# Reviewing a minibinder against a bacterial DUF1833 domain-containing protein

Target sequence: MRSVHTQVSALLNEEAIPYTLEEGVFVVDQIRDTVRFTTRITTDFFNGRIQTLIVDTSAPLVQVQTLGPDTSGGSPSLQPCEREQVYALVSLLNPITELLGSLSFDSATATINHTWRVPIPATLDQKTFSTVVNAGLNSIDVCRPELVAVASGEKTATAALLKLISPRAQTDGDAHAFSA

Starting binder: SLEEKIEKIIEELKKEFGEDSDVILFGRDENPLKVAGILLSKDKKVKKFILIANEDGSEIKVYEFGAN

Here is the predicted structure of the unmutated complex.
Amino acid sequence: MRSVHTQVSALLNEEAIPYTLEEGVFVVDQIRDTVRFTTRITTDFFNGRIQTLIVDTSAPLVQVQTLGPDTSGGSPSLQPCEREQVYALVSLLNPITELLGSLSFDSATATINHTWRVPIPATLDQKTFSTVVNAGLNSIDVCRPELVAVASGEKTATAALLKLISPRAQTDGDAHAFSA
Amino acid sequence: SLEEKIEKIIEELKKEFGEDSDVILFGRDENPLKVAGILLSKDKKVKKFILIANEDGSEIKVYEFGAN
């Protein structure tokens, strides 16, 4: 049985994804449209078998220097309601999407995070691994523009939610917008 | 059956995303029934979806993350 680190490194190498290994955490940095995405991959395991794949993806929501890096007590600062709207949007999204990971906002660092704990019932295969890692990146990539719009006061959390998650067009399965 | 309705919806999602696409289901919850998964294209693009059904299957809500 290969070590857990060997199993995960083999999966990353097969994807040609550069990484560093820091105290049991695989760290992947990627830049998309000038934004630095950091993905941290860890596992829960038993007897060398991976039980849970844990993928944490983060990106800055806004640059602190762009928003006035001085003390907020001495200059015009972000309105408290803008931070509340960012938290509100996260709180509206998570109950809908929680089976596919959860978002969190760290206001001190202006960082949006996505955490997904994926149970692995048998062997962690390449397709599952690649899909989970890309889904983490996509979750941040998709929601970040709306979070920026909410943070700037341009949109309400509700308006941003409707942009991010919309109902599917009708099907024979009675999948209509929001009610029968 | 409710399971058959859900399977048909997932097949429609897969076909709309791409003829050679795959779907991977990642989660299922009950009361209410939720089925969550990811569509995967040949070029490694992904799209999240969540199906939420009431008990008698008369209402199935389908959400796609990042739609539009």

All structures here were computed, and the effects on binding are predictions from scoring those modelled interfaces rather than measurements.

## The binder's sheet against target L100 and I165

The first mutant was L13P+K61N. Binder L13, in helix 1, only grazed target R168, and K61, in strand 4, had no lasting partner. It ranked far lower than the starting design, which remained the reference, the best design so far. No reliable binding pose emerged. Proline within a helix removes a backbone hydrogen bond and may have disturbed the fold, though K61N was not tested alone.

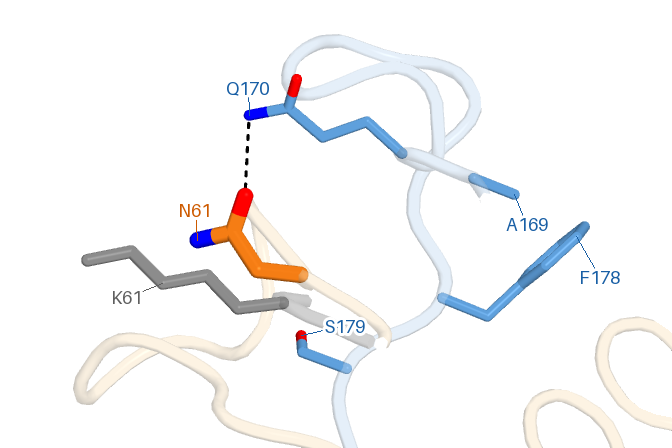
K61N near target A169, Q170, F178 and S179, with the old side chain gray, the new one orange and the target's residues blue. Each close-up shows one of several predicted models, with close polar atoms joined by dashes; a bond that most other predictions lack is treated as absent in the text.

A36Q+I50M changed two neighbors of target L100. Binder A36, in strand 2, had rested on target L99 and L100, and I50, in strand 3, on T97 and L100. The pair scored far below the reference, and its placement was uncertain. A long polar glutamine may not fit where a methyl group met leucines, and methionine gives up isoleucine's rigid, branched shape.

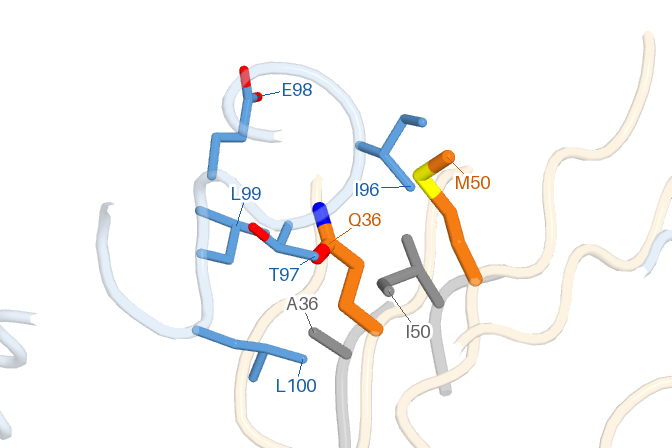
A36Q and I50M beside the target segment from I96 to L100.

In K5Q+Y63F, binder K5 of helix 1 had no regular contact to give up, while Y63 of strand 4 had lain against target I96 and I165. This mutant ranked much lower and could not be positioned with confidence. Phenylalanine removes only a hydroxyl, and no hydrogen bond from it to the target had been seen, so the contacts do not explain the drop.

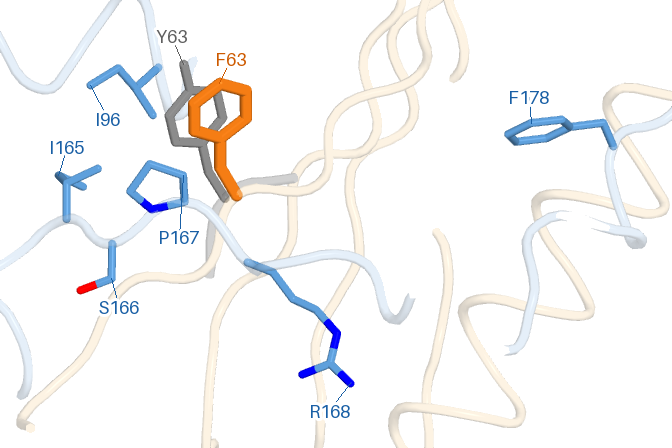
Y63F among target I96, I165, S166, P167, R168 and F178.

A36L+E59M returned to the binder alanine facing target L99 and L100, and also replaced a loop glutamate that touched target S179. It scored far below the reference, with no dependable pose. Leucine is nonpolar, yet this mutant fared as poorly as the one with glutamine. That suggests limited room at position 36, although both had a second substitution.

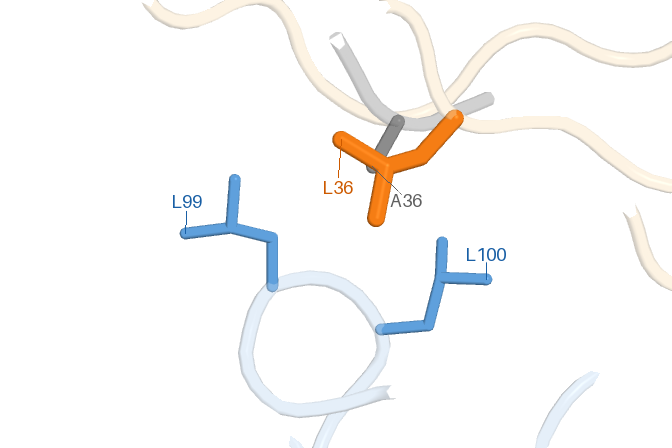
A36L facing target L99 and L100.

E16W+I50N replaced binder E16, which formed a salt bridge from helix 1 to target R168, and I50, which sat on target T97 and L100. The mutant ranked lower, and its binding geometry was unresolved. Tryptophan cannot supply the negative charge, and asparagine, like methionine before it, may fill the nonpolar site less well than isoleucine.

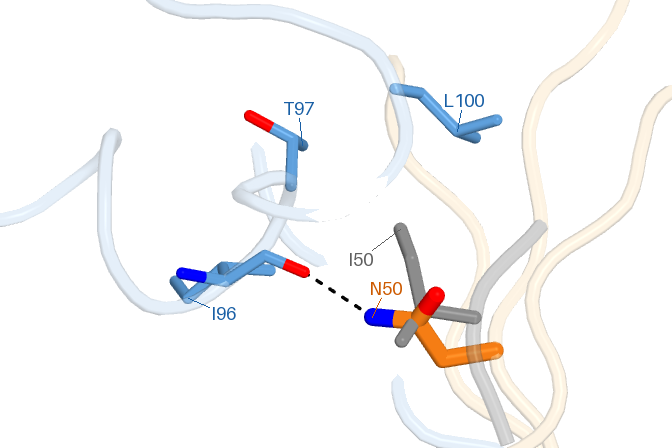
I50N near target I96, T97 and L100.

## Strand 4 and the target's C-terminal region

I9V+Y63D shortened a binder helix residue with no persistent target contact and put an acid in place of the ring lying on target I96 and I165. The result scored far below the reference and lacked a trustworthy pose. Aspartate is probably costly to bury against isoleucines, but the earlier phenylalanine mutant suggests that polarity is not the whole explanation.

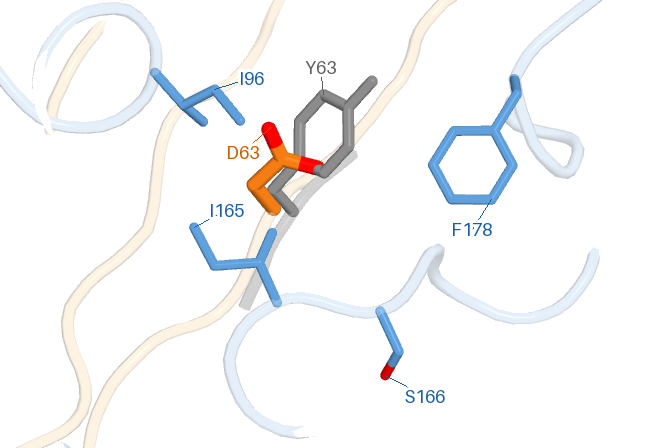
Y63D, laid onto the earlier design's pose, near target I96, I165, S166 and F178.

V62E+N68T came next. Binder V62 had hydrogen-bonded to target R168, backbone to backbone, and the terminal N68 had brushed target K163. Ranking much lower than the reference, the mutant had no settled position on the target. Glutamate could in principle keep the backbone bond, but it favors strands less than valine and may have loosened this pairing.

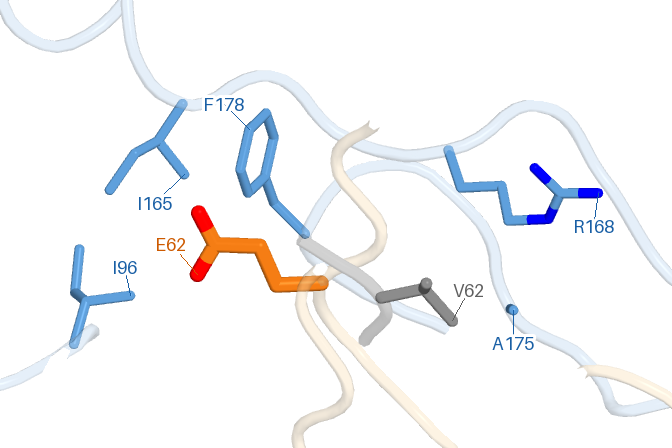
V62E, overlaid on the earlier design's pose, with target I96, I165, R168, A175 and F178.

I60Y+Y63N altered strand 4 twice: at binder I60, in slight contact with target D174 and H176, and at the tyrosine over target I96 and I165. It too scored far below the reference, without a credible pose. Asparagine offers little of the ring's packing surface, though the added bulk at position 60 could also have mattered.

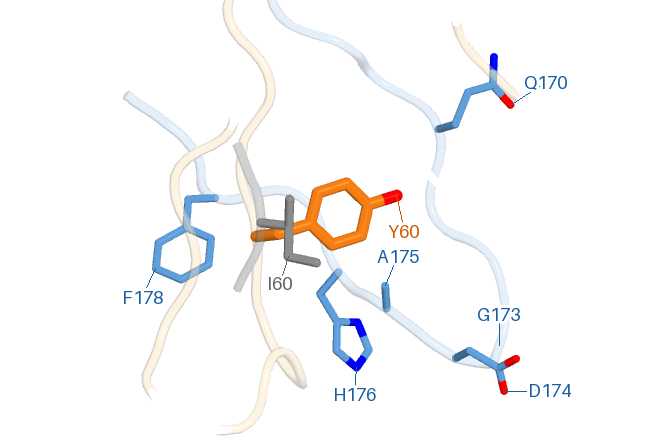
I60Y beside target Q170, G173, D174, A175, H176 and F178.

## The sheet along the target helix from K127 to S139

I24L+K48S changed strands 1 and 3. Binder I24 had leaned on target K127 and T131. K48 had lain against target L100 and hydrogen-bonded to its backbone, as well as to H114 and S139. The mutant ranked higher and became the reference.

L24 now met target T128 and T131, while S48 only skimmed L100. Elsewhere, binder D22 gained packing on target K127 and I38 on L100, whereas binder L40 left K127 and Y63 left I96. Burying a lysine's charge may have cost more than its hydrogen bonds repaid, or leucine may have fitted the helix better. Neither substitution was isolated.

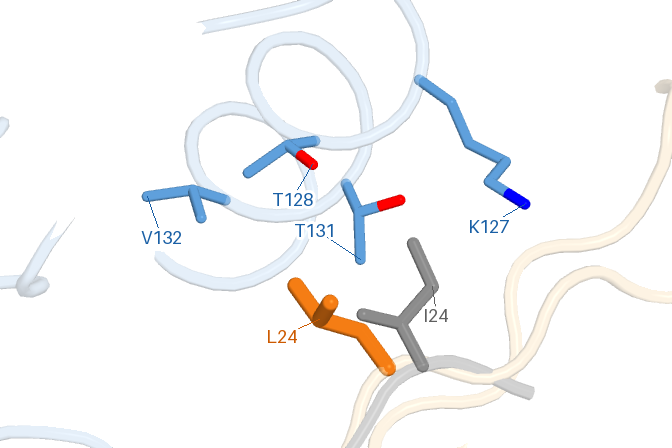
I24L against target K127, T128, T131 and V132.

L40A+K44L was built on this reference, where binder L40 in strand 2 covered target S130 and T131, and K44 in strand 3 donated a hydrogen bond to S130. It scored far below the reference, and no firm pose was found. Alanine has less surface to offer and leucine's side chain cannot hydrogen-bond, so both holds on this helix were probably weakened.

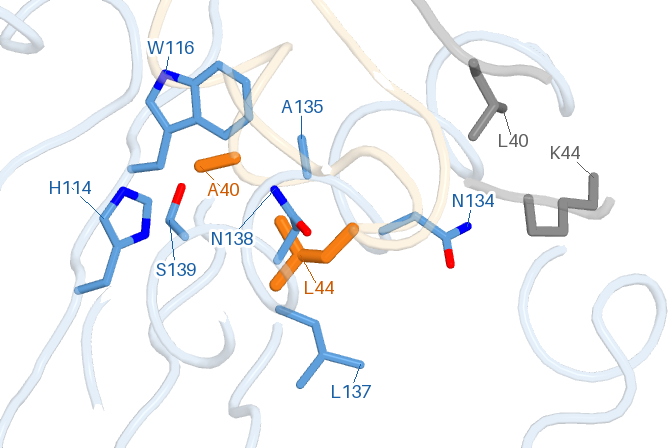
L40A and K44L, laid onto the earlier design's pose, with target H114, W116, N134, A135, L137, N138 and S139.

## The aromatic contacts and the basic target residues

K61S+Y63R replaced a binder lysine that just reached target Q170 and the tyrosine, which now rested on target I165 and P167. The mutant ranked far lower, with an indeterminate pose. Arginine would bring a charge onto nonpolar side chains. Every replacement of Y63 had accompanied a large drop, hinting at a specific need for tyrosine, but none was made alone.

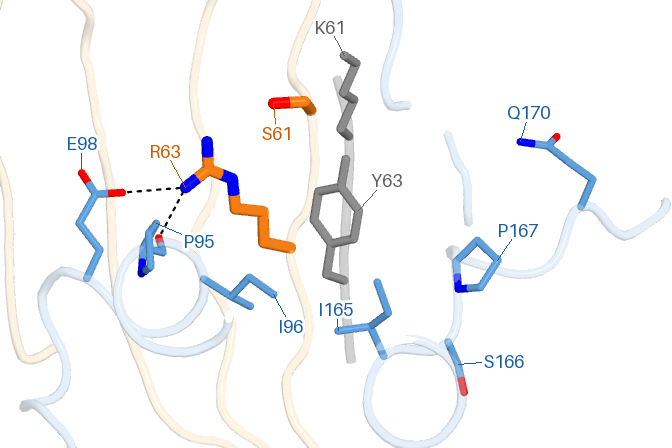
Y63R and K61S near target P95, I96, E98, I165, S166, P167 and Q170.

D22E+F26H acted on strand 1, where binder D22 touched target K127 and F26 nestled against target W116 and V118. It scored far below the reference. E22 added a salt bridge to K127, but H26 kept only W116, and binder K34 lost its packing on target L99. The smaller, more polar histidine ring probably suited this hydrophobic patch poorly, at a cost the salt bridge did not cover.

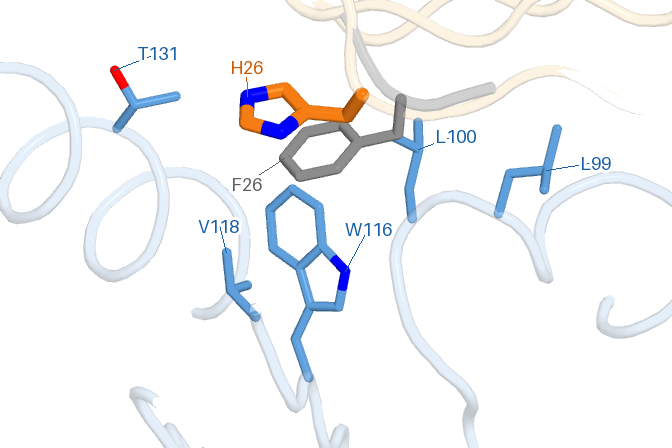
F26H among target L99, L100, W116, V118 and T131.

F49Q+F65V removed two binder rings. F49, in strand 3, had minimal contact with target L100, while F65, in strand 4, filled a site lined by target T97, S139, V142, C143 and I165. The mutant ranked much lower and could not be placed reliably. Valine is likely too small for that site, and glutamine at position 49 may have unsettled the binder's own packing.

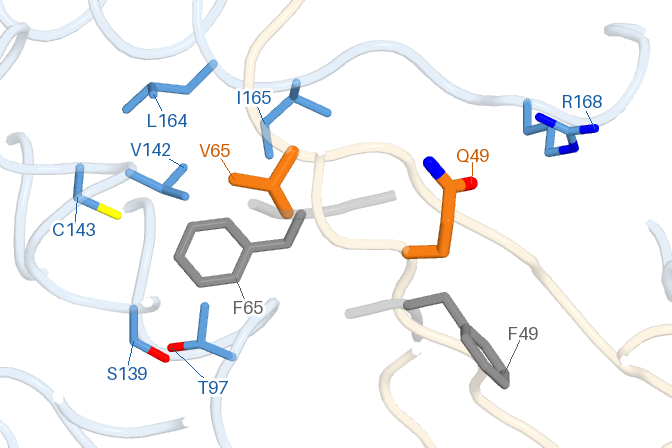
F65V and F49Q with target T97, S139, V142, C143, L164, I165 and R168.

D22E+E64D lengthened one binder acid and shortened another. D22 had touched target K127, and E64, in strand 4, had a backbone hydrogen bond with target S166 and a salt bridge to R168. This combination scored above the reference and replaced it.

E22 again formed a salt bridge with K127, while D64 kept the old interactions and also packed against R168. Binder F65 gained contact with target L100, although binder K47 came close to the like charge of R168. Each acid's length may have matched its partner better. The credit cannot be divided, but the result makes F26H the likelier cause of the earlier drop with D22E.

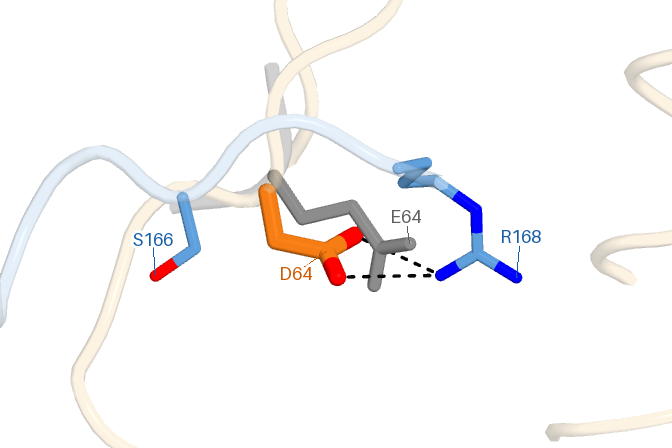
E64D beside target S166 and R168.

E16W+R28K was made on the updated reference. Binder E16 still paired with target R168, and R28, in strand 1, lay on target L99. The mutant ranked far lower. Its pose shifted, W16 moved onto target F178 and S179, and K28 had no stable partner.

Binder K5, L13 and L24 picked up target D172, F178 and K127, respectively. However, L13 lost target R168, K34 lost its hydrogen bond to the backbone of target I96, and I38 lost target L100. New contacts with the target's tail apparently did not compensate for the salt bridge and the disturbed central contacts.

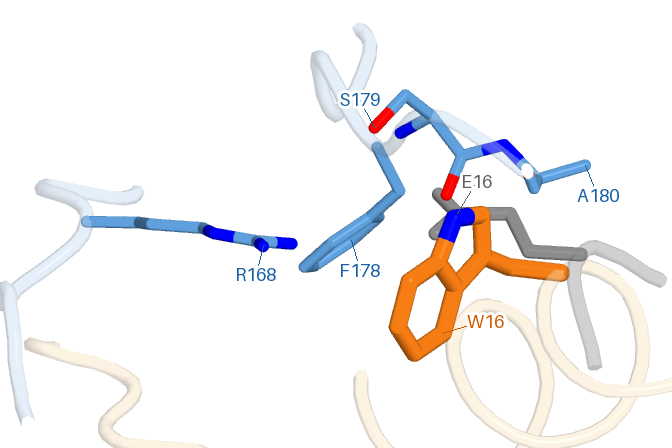
E16W near target R168, F178, S179 and A180.

E16Q+L40K neutralized the same binder acid opposite target R168 and put a charge in place of the leucine spanning target S130, T131 and N134. It scored far below the reference, with no convincing pose. Glutamine, like tryptophan, cannot form the salt bridge, and lysine, like alanine, may not reproduce leucine's packing. Either loss could have been responsible.

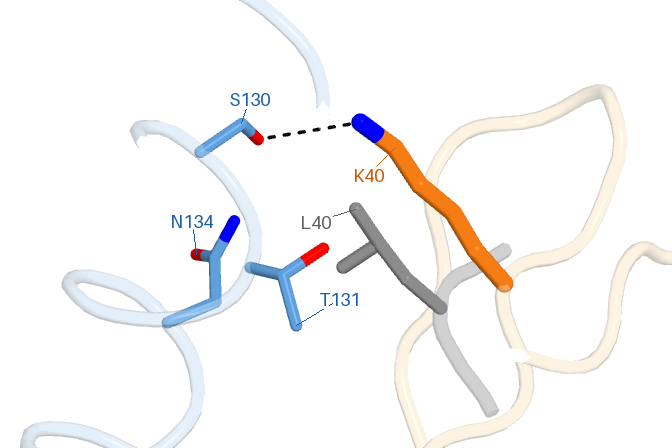
L40K against target S130, T131 and N134.

## Around the target's E98–L100 loop

In K34R+V46P, the original binder K34 of strand 2 had hydrogen-bonded to the backbone of target P95 and I96, formed a salt bridge with E98 and touched L99. V46, in strand 3, had sat on target N134, A135 and N138. The mutant ranked lower than the reference.

R34 retained only P95 and E98, and P46 made just a glancing contact with N138. Binder F26 gained target T131 and V132, but I38 lost A135, and L40 traded S130 and N134 for K127. Proline may have distorted the strand, and arginine's broad tip may have fitted the backbone carbonyls less well than lysine's.

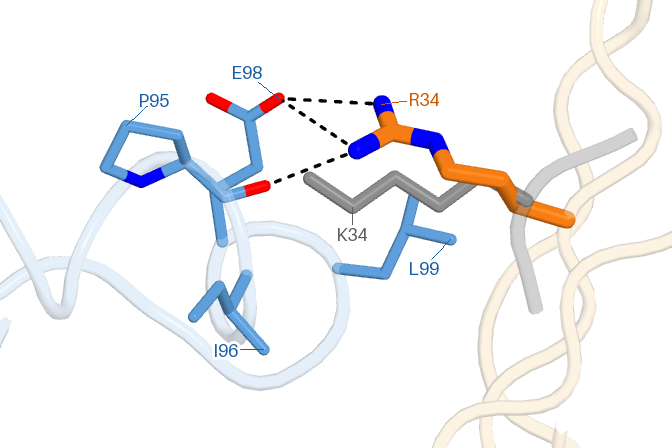
K34R beside target P95, I96, E98 and L99.

G27I+E30D changed binder G27, which lightly touched target L99 from strand 1, and E30, a loop residue with no consistent partner. It scored above the reference and was carried forward. I27 still only grazed L99, and D30 found no steady partner, so the contacts do not account for the gain. Isoleucine favors strands far more than glycine and may have stiffened the sheet, but that is conjecture.

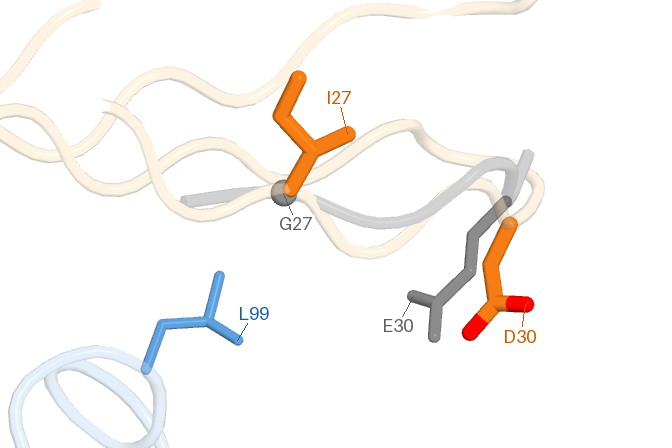
G27I and E30D with target L99.

## What the target wants from a binder

The best design carried D22E+I24L+G27I+E30D+K48S+E64D. It ranked far higher than the start, and its interface was predicted with confidence.

Final binder: SLEEKIEKIIEELKKEFGEDSEVLLFIRDDNPLKVAGILLSKDKKVKSFILIANEDGSEIKVYDFGAN

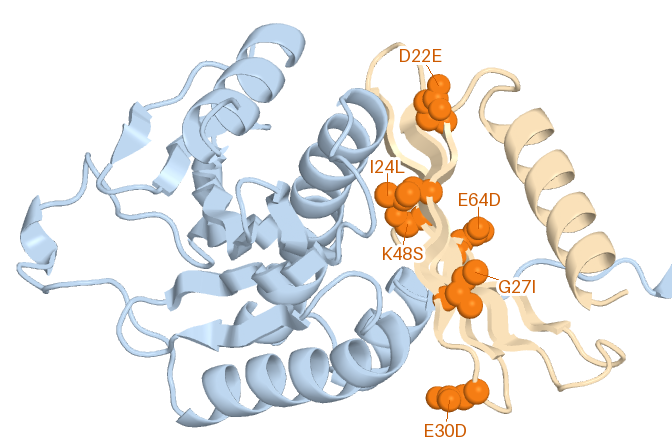
The whole final complex, with the target pale blue, the binder pale orange and the side chains that differ from the start as orange spheres.

The predictions favor a binder sheet with a closely fitted, largely nonpolar face. Binder F26 covered target W116 and V118, F65 filled the site around target T97, V142, C143 and I165, and Y63 lay along target I165 to P167. Between the rings, the models favor a small residue at binder position 36, isoleucine at 38 and 50, and serine at 48 together with leucine at 24. Binder L24, L40 and V46 supplied aliphatic packing along the target helix from S130 to N138.

Around that face, the predictions favor backbone pairing and complementary charges. Binder V62, D64 and G66 hydrogen-bonded to the backbone of target R168, S166 and L164, respectively. Binder acids E16 and D64 met target R168, and E22 met target K127. Binder R28 and K34 paired with target E98, with K34 also bonding to the backbone of P95 and I96, and binder K44 engaged target E15 and S130.

The models argue against proline in the binder's helix or strands, extra bulk at position 36, smaller or more polar replacements for the aromatic anchors, any change to Y63, and giving up the acid at position 16. Because substitutions always came in pairs, and many mutants had no reliable pose, these preferences remain inferences about individual positions.